# Fitting a helical minibinder to a DUF317 domain

How can a pair of helices grip a surface made mostly of loops, where oily rings lie beside charged side chains and exposed backbone? Such a site asks a binder to cover nonpolar groups while leaving polar ones with partners. The target is a DUF317 domain-containing protein from Actinomycetes, and the binder has 78 residues. All structures and outcomes here are computed predictions, not measurements.

Target sequence: MALVRKGSRRTVVDGVAYRWRLRGRPTYFQGLAWSPCTFAVEHADTPGATLVVTTDQPHPSNWLDLEAEPVLPSRVAAAVRLALREGWTPTEPGPTFHLNQSAGFTPSS

Starting binder: MSKFEIVLKMYRRVSKIHRILLYYFEKVRSLIENKGAYELTNVYYEIGRILMFLYDIIEELQLIAFDLEEEELEAASQ

Backbone model:
Amino acid sequence: MALVRKGSRRTVVDGVAYRWRLRGRPTYFQGLAWSPCTFAVEHADTPGATLVVTTDQPHPSNWLDLEAEPVLPSRVAAAVRLALREGWTPTEPGPTFHLNQSAGFTPSS
Amino acid sequence: MSKFEIVLKMYRRVSKIHRILLYYFEKVRSLIENKGAYELTNVYYEIGRILMFLYDIIEELQLIAFDLEEEELEAASQ
Repeated sequence: MALVRKGSRRTVVDGVAYRWRLRGRPTYFQGLAWSPCTFAVEHADTPGATLVVTTDQPHPSNWLDLEAEPVLPSRVAAAVRLALREGWTPTEPGPTFHLNQSAGFTPSS
Repeated sequence: MSKFEIVLKMYRRVSKIHRILLYYFEKVRSLIENKGAYELTNVYYEIGRILMFLYDIIEELQLIAFDLEEEELEAASQ
């Protein structure tokens, strides 16, 4: 699914331009469970498969009174580099590539 | 104090207000669902709307903080 342009930002990682945005706007009326902060990335010019990153930091709407920090350029860059190493092909059409970094805050099965 | 530091301070303050209000939102929900306090339903929905506005502000502050740090990194590389 292509990245929604409103609220997105362009960033350059190793000479390649990407576009990213936060995901998971909360719906408070359906009940709240803590979830990790999640963002999406795609190639800025020739977007293919979307990268979805589930971070290891709490969502700002968490109910555990955990302080959340904003997503900054270094975190987006690190996630892009890791996804590329793991086989993400940002300019080729395909299914969403999932990078899950949320070891301590994701509900386990 | 730099613009980035001001924005980060605001982000943390609004996020704390949001977490406090979320706590009371859940308490009001419990009173409605578990104690039958249905007269609180309108208050519950209004608090929920405030939480949504606060989240939008948090997201805007997040984007501003991102832009400011990106600008600093670009300036440092020149």

Each mutant is made from the running best and compared with it. A mutation is carried forward only where stated.

## The central patch and the first helix

Problem. Binder Q62, on the second helix, touches target L22, P70 and V71 and hydrogen-bonds to the V71 backbone. How does Q62N affect recognition of the target?

Solution. Predicted recognition improves greatly, and this mutant becomes the running best. Asparagine keeps the same contacts, so they alone do not explain the gain. An amide one carbon shorter may fit with less strain.

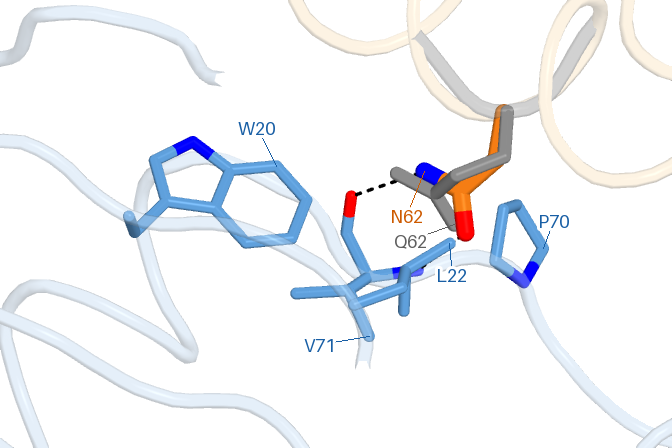
Binder Q62N near target W20, L22, P70 and V71, with the old side chain gray, the new one orange and target residues blue. These views use one predicted model apiece and draw its polar contacts as dashes; the text follows the consensus of the predictions, so the two can differ.

Problem. One turn along, binder F66 lies against target T11, W20, L72, P73 and V76. Should F66V be avoided?

Solution. Yes, predicted binding drops. Valine touches target R9 but loses T11 and V76, and the binder shifts. It probably cannot span the patch that the ring covers.

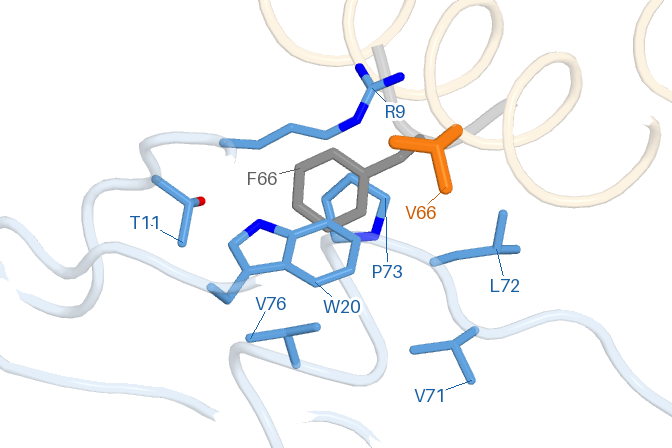
Binder F66V near target T11, W20, L72 and P73.

Problem. Binder Y11, on the first helix, rests on target E69 and P70. Does Y11L affect binding?

Solution. It seems to: predicted binding weakens sharply. The model cannot place the binder reliably, so new contacts are unknown. Aromatic rings pack well against proline, which leucine may fail to match.

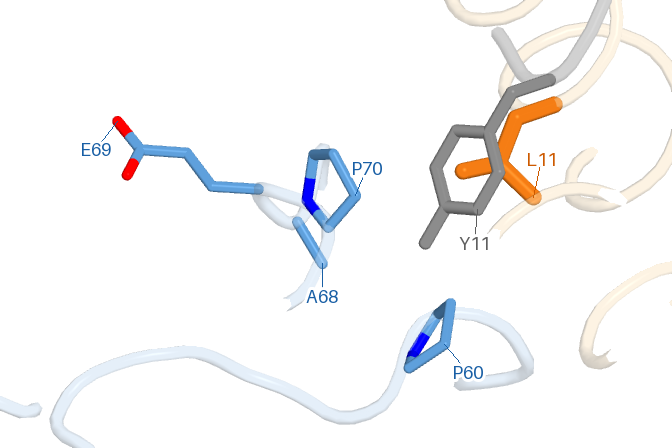
Binder Y11L near target E69 and P70.

Problem. Binder H18 touches and hydrogen-bonds to target Y28 and S61. What does H18I do to recognition?

Solution. Predicted recognition looks essentially the same. Isoleucine keeps only the S61 contact, while binder S15 gains a hydrogen bond to the target P60 backbone, perhaps offsetting the loss.

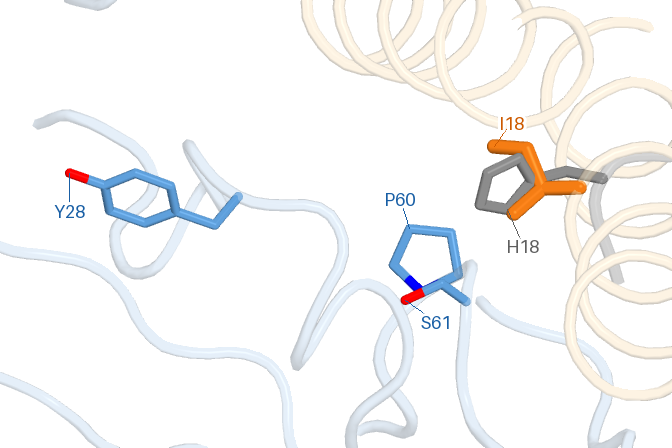
Binder H18I near target Y28, P60 and S61.

## The flanks of the interface

Problem. Binder M52 leans on target Y28, and binder E70 touches and hydrogen-bonds to target T11. Should the pair M52E and E70Q be avoided?

Solution. No, it boosts predicted binding, and both mutations enter the running best. Binder E52 still touches target Y28, while Q70 keeps its hold on target T11 and adds a hydrogen bond to the R10 backbone. Unlike a carboxylate, an amide can donate such bonds, which may help, but neither mutation can be credited alone.

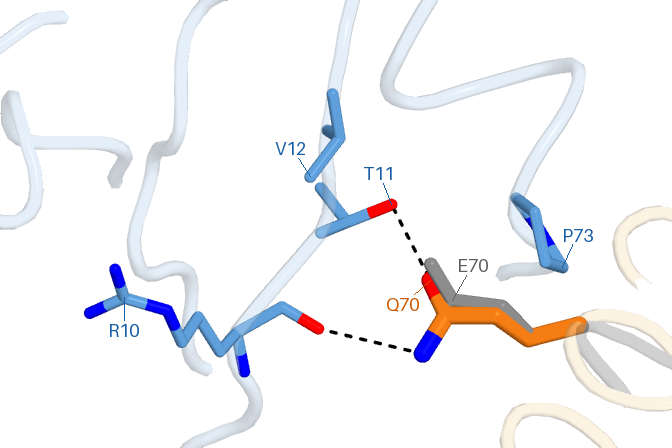
Binder E70Q near target R10 and T11.

Problem. Binder K3, at the start of the first helix, has no lasting contact with the target. Does K3R affect binding?

Solution. It doesn't appear to, in the model. Arginine finds no steady partner either, probably because this position lies outside the interface.

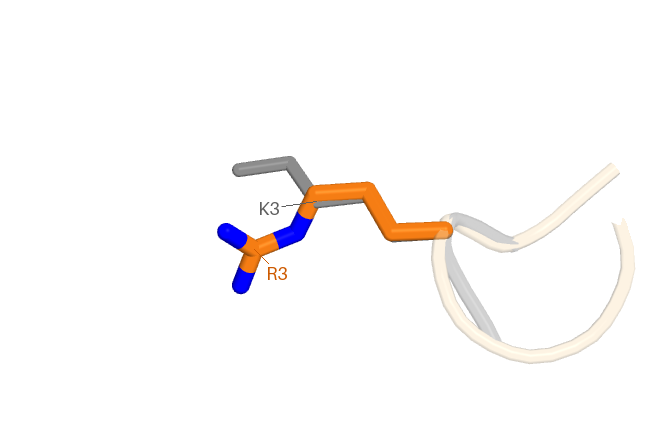
Binder K3R, with no target residue close enough to draw.

## The second helix around target W20

Problem. Binder N62 touches target L22, P70 and V71 and bonds to the V71 backbone. How does N62E affect recognition?

Solution. Predicted recognition suffers. Glutamate keeps the backbone bond, reaches target W20 and forms a salt bridge with R23, but binder H18 loses contact with target Y28 and S61. The charge pair apparently cannot pay for a longer, charged side chain in nonpolar surroundings.

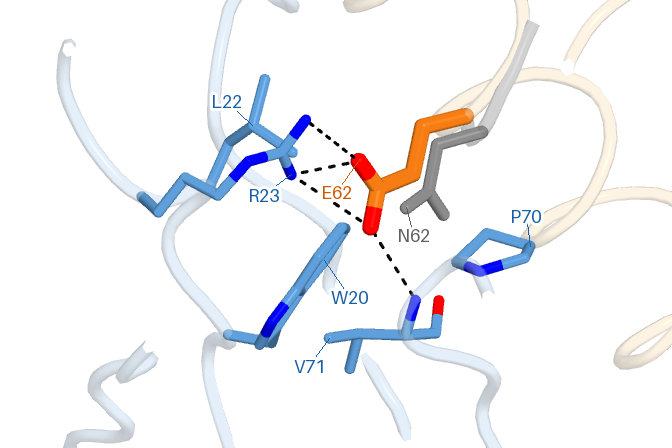
Binder N62E near target W20, L22, R23, P70 and V71.

Problem. Binder N62 has nonpolar neighbours in target L22, P70 and V71. Should N62F be avoided?

Solution. Yes, predicted binding drops steeply, and no dependable bound arrangement emerges. The ring is probably too bulky, and it has no group to hydrogen-bond with the target backbone.

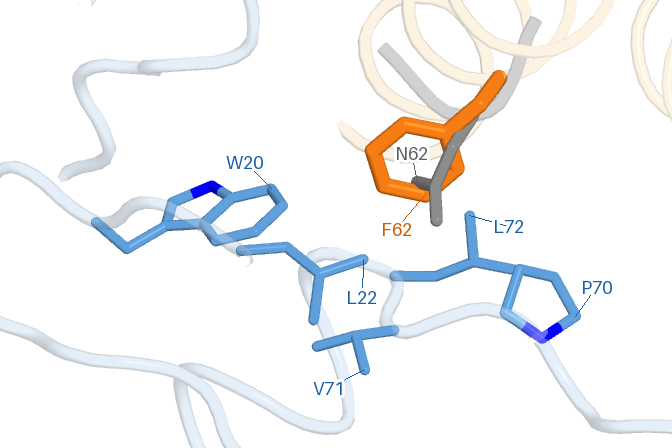
Binder N62F near target W20, L22, P70 and V71.

Problem. Binder L63 sits against target G7, R9 and W20. Does L63M affect binding?

Solution. The prediction suggests not. Methionine trades target G7 for L22 while keeping R9 and W20, so a similarly sized nonpolar chain seems to serve equally well.

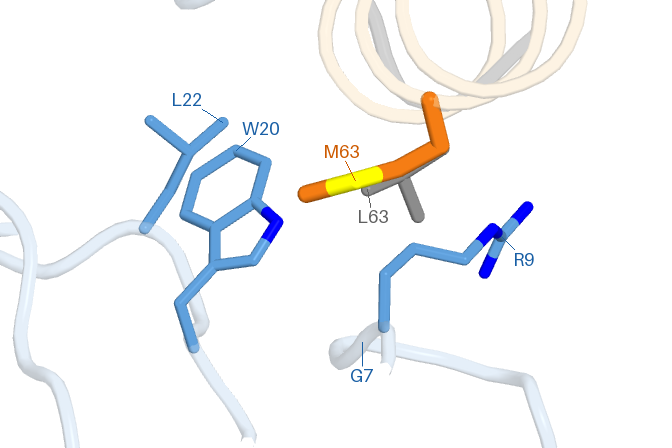
Binder L63M near target G7, R9, W20 and L22.

Problem. Binder F66 contacts target R9, T11, W20, L72, P73 and V76. What does F66I do to recognition?

Solution. Predicted recognition suffers badly. Isoleucine retains only target R9, W20 and P73, and the binder moves. As with valine, being hydrophobic seems insufficient without the ring's breadth.

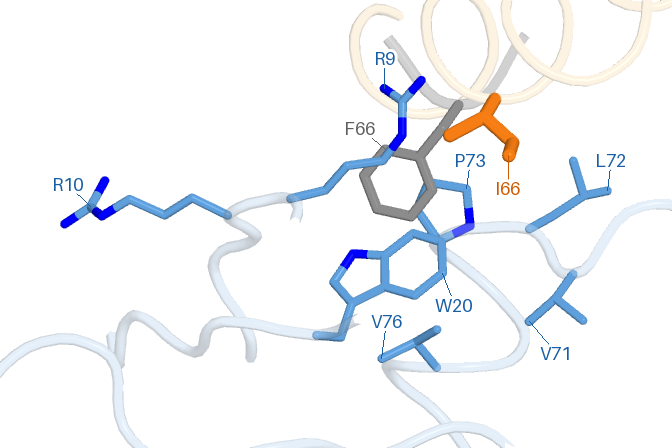
Binder F66I near target R9, W20, L72, P73 and V76.

Problem. Binder L63 touches the positively charged target R9, along with G7 and W20. Should L63D be avoided?

Solution. Yes, predicted binding drops. Aspartate forms a salt bridge with target R9 but leaves G7 and W20, and binder F66 and D67 no longer pack against R9. Covering W20, as leucine and methionine do, appears more valuable than the added charge pair.

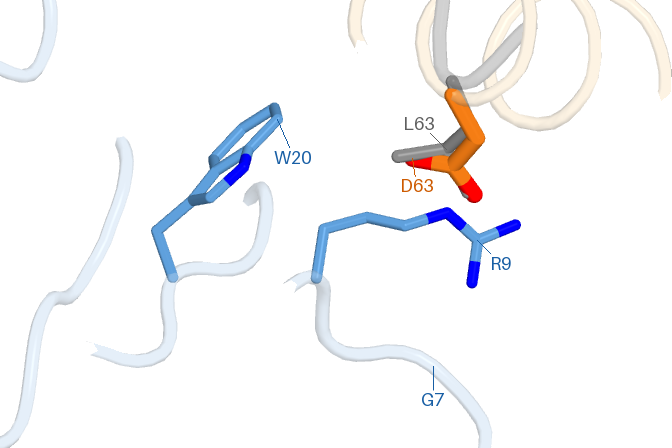
Binder L63D near target G7, R9 and W20.

## The target's loops and the central patch

Problem. Binder G48, on the second helix, only grazes target Y28 and F29. Does G48L affect binding?

Solution. It doesn't appear to: predicted binding is about level. Leucine settles against target Y28, but binder F25 and Y44 lose contact with target F29, so the changes may cancel.

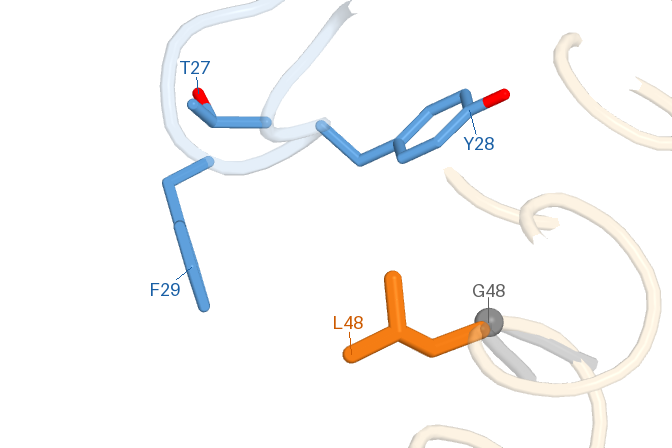
Binder G48L near target T27, Y28 and F29.

Problem. Binder N62 pairs with the target V71 backbone while touching L22, P70 and V71. How does N62Y affect recognition?

Solution. Predicted recognition suffers greatly. The backbone bond survives, but contact with target L22 is lost and the binder is displaced. As with phenylalanine, bulk is the likely difficulty.

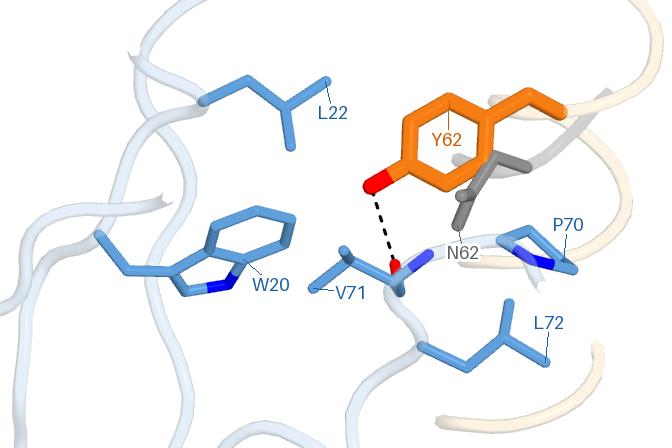
Binder N62Y near target L22, P70 and V71.

Problem. Binder E69, late in the second helix, rests on target P73. Should the charge reversal E69R be avoided?

Solution. No, it boosts predicted binding and joins the running best. Arginine still touches only target P73, so local contacts offer no explanation. Elsewhere, binder R12 gains a salt bridge with target E69 while binder K16 loses one with target D65. A less negative binder may suit that acidic loop.

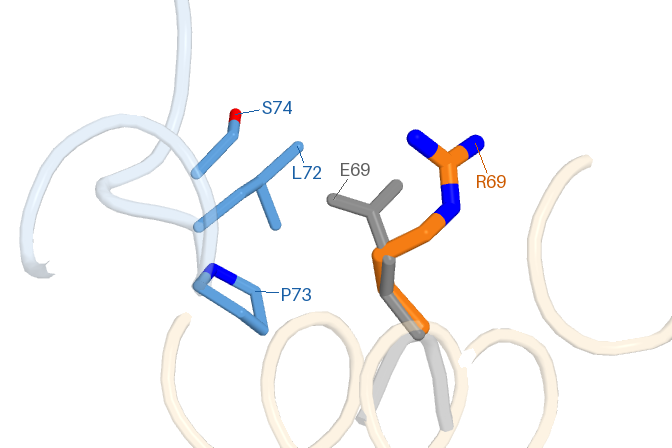
Binder E69R near target L72, P73 and S74.

Problem. Binder L8, on the first helix, lies against target P70. Does L8R affect binding?

Solution. It seems to: predicted binding weakens drastically, and the model settles on no trustworthy complex. Although the acidic target E69 is nearby, a charged chain is probably a poor cover for the proline ring.

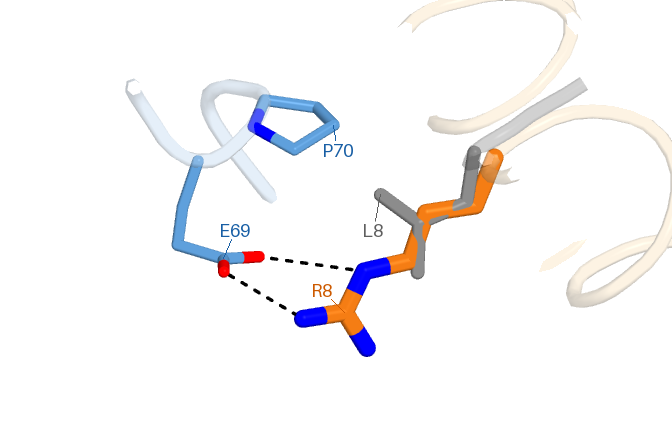
Binder L8R near target E69 and P70.

Problem. Binder E52 touches target Y28. What does E52D do to recognition?

Solution. Predicted recognition is essentially unchanged. Aspartate keeps that contact and adds a salt bridge and a backbone hydrogen bond with target R25. Water may compete for these polar groups, leaving little net gain.

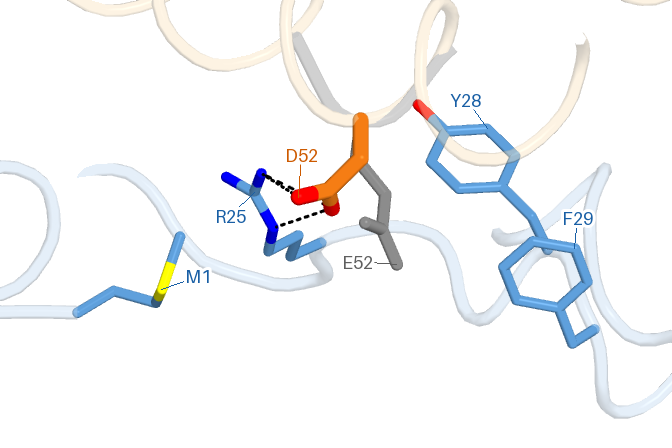
Binder E52D near target R25, Y28 and F29.

Problem. Binder K3 still has no steady target partner. Should K3L be avoided?

Solution. Not necessarily; it is predicted to be neutral. Leucine also makes no lasting contact, suggesting that charge here matters little to the interface.

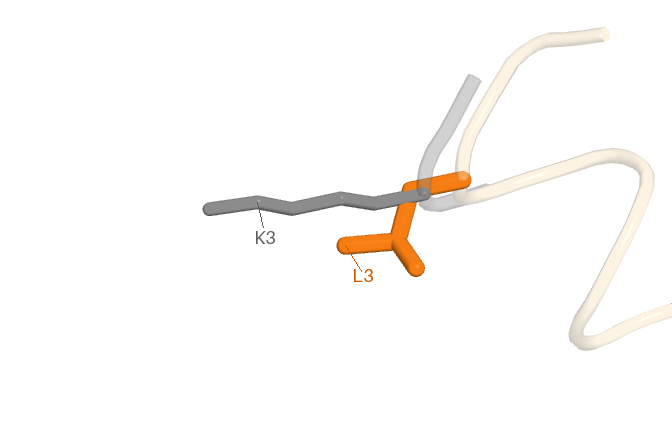
Binder K3L, with no target residue within drawing range.

Problem. Binder N62 meets target L22, P70 and V71, including the V71 backbone. Does N62Q, restoring the starting residue, affect binding?

Solution. It seems to: predicted binding weakens greatly. Glutamine keeps those contacts and adds target W20, but binder R12 loses its salt bridge with target E67, and binder R19 its bond to the target L66 backbone. The extra carbon may disturb how the whole binder sits.

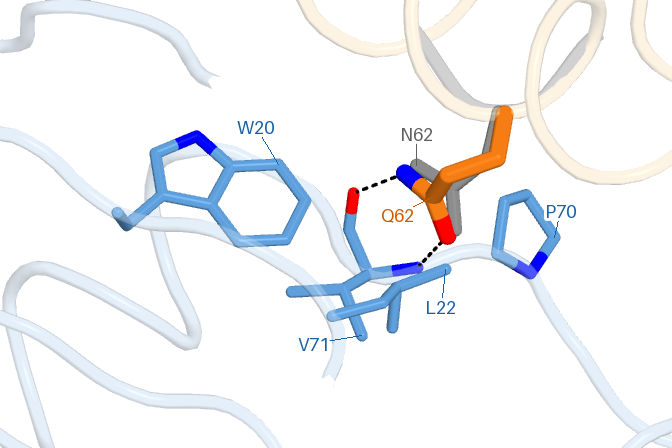
Binder N62Q near target W20, L22, P70 and V71.

Problem. Binder F66 now covers target R9, T11, W20, L72 and P73. How does F66M affect recognition?

Solution. Predicted recognition suffers severely. Methionine loses target R9 and T11, and binder Q70 loses its T11 packing and its bond to the target R10 backbone. Like valine and isoleucine, it seems unable to bridge from the target's strands to P73 as fully as the ring does.

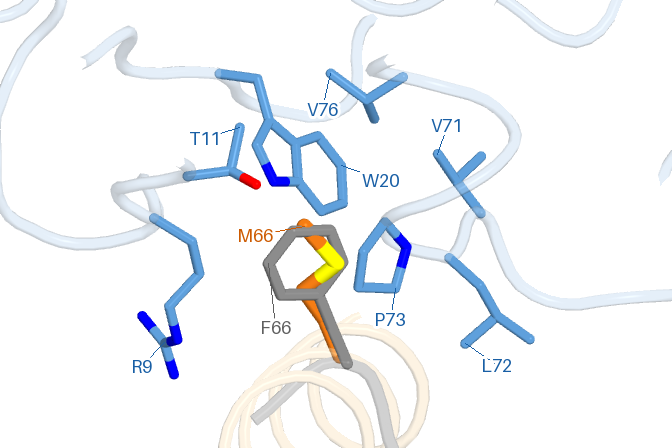
Binder F66M near target R9, T11, W20, L72 and P73.

## What this target wants

The best design carries M52E, Q62N, E69R and E70Q. It is predicted to bind far better than the start, with a confidently modelled interface.

Final binder: MSKFEIVLKMYRRVSKIHRILLYYFEKVRSLIENKGAYELTNVYYEIGRILEFLYDIIEELNLIAFDLRQEELEAASQ

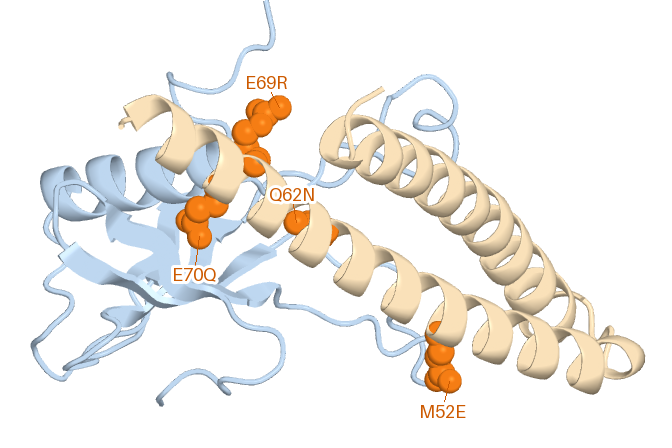
The final complex, with the target pale blue, the binder pale orange and side chains that differ from the start as orange spheres.

The predictions favor a small, neutral amide at binder position 62, bonded to the target V71 backbone; every longer or bulkier residue tried does worse. Around it, they favor phenylalanine at binder 66, leucine or methionine at binder 63 over target W20, and binder L8 and Y11 against target P70.

Farther out, the predictions favor binder R69 and the combination of E52 with Q70. Binder positions 3, 18 and 48 tolerate the mutations tried, and 52 accepts either acidic residue.

The models argue against replacing the rings at binder 11 or 66 with aliphatic chains, and against placing a charge at binder 8, 62 or 63. At the last two, even a new salt bridge comes with weaker predicted binding, so fit and nonpolar coverage appear to come first.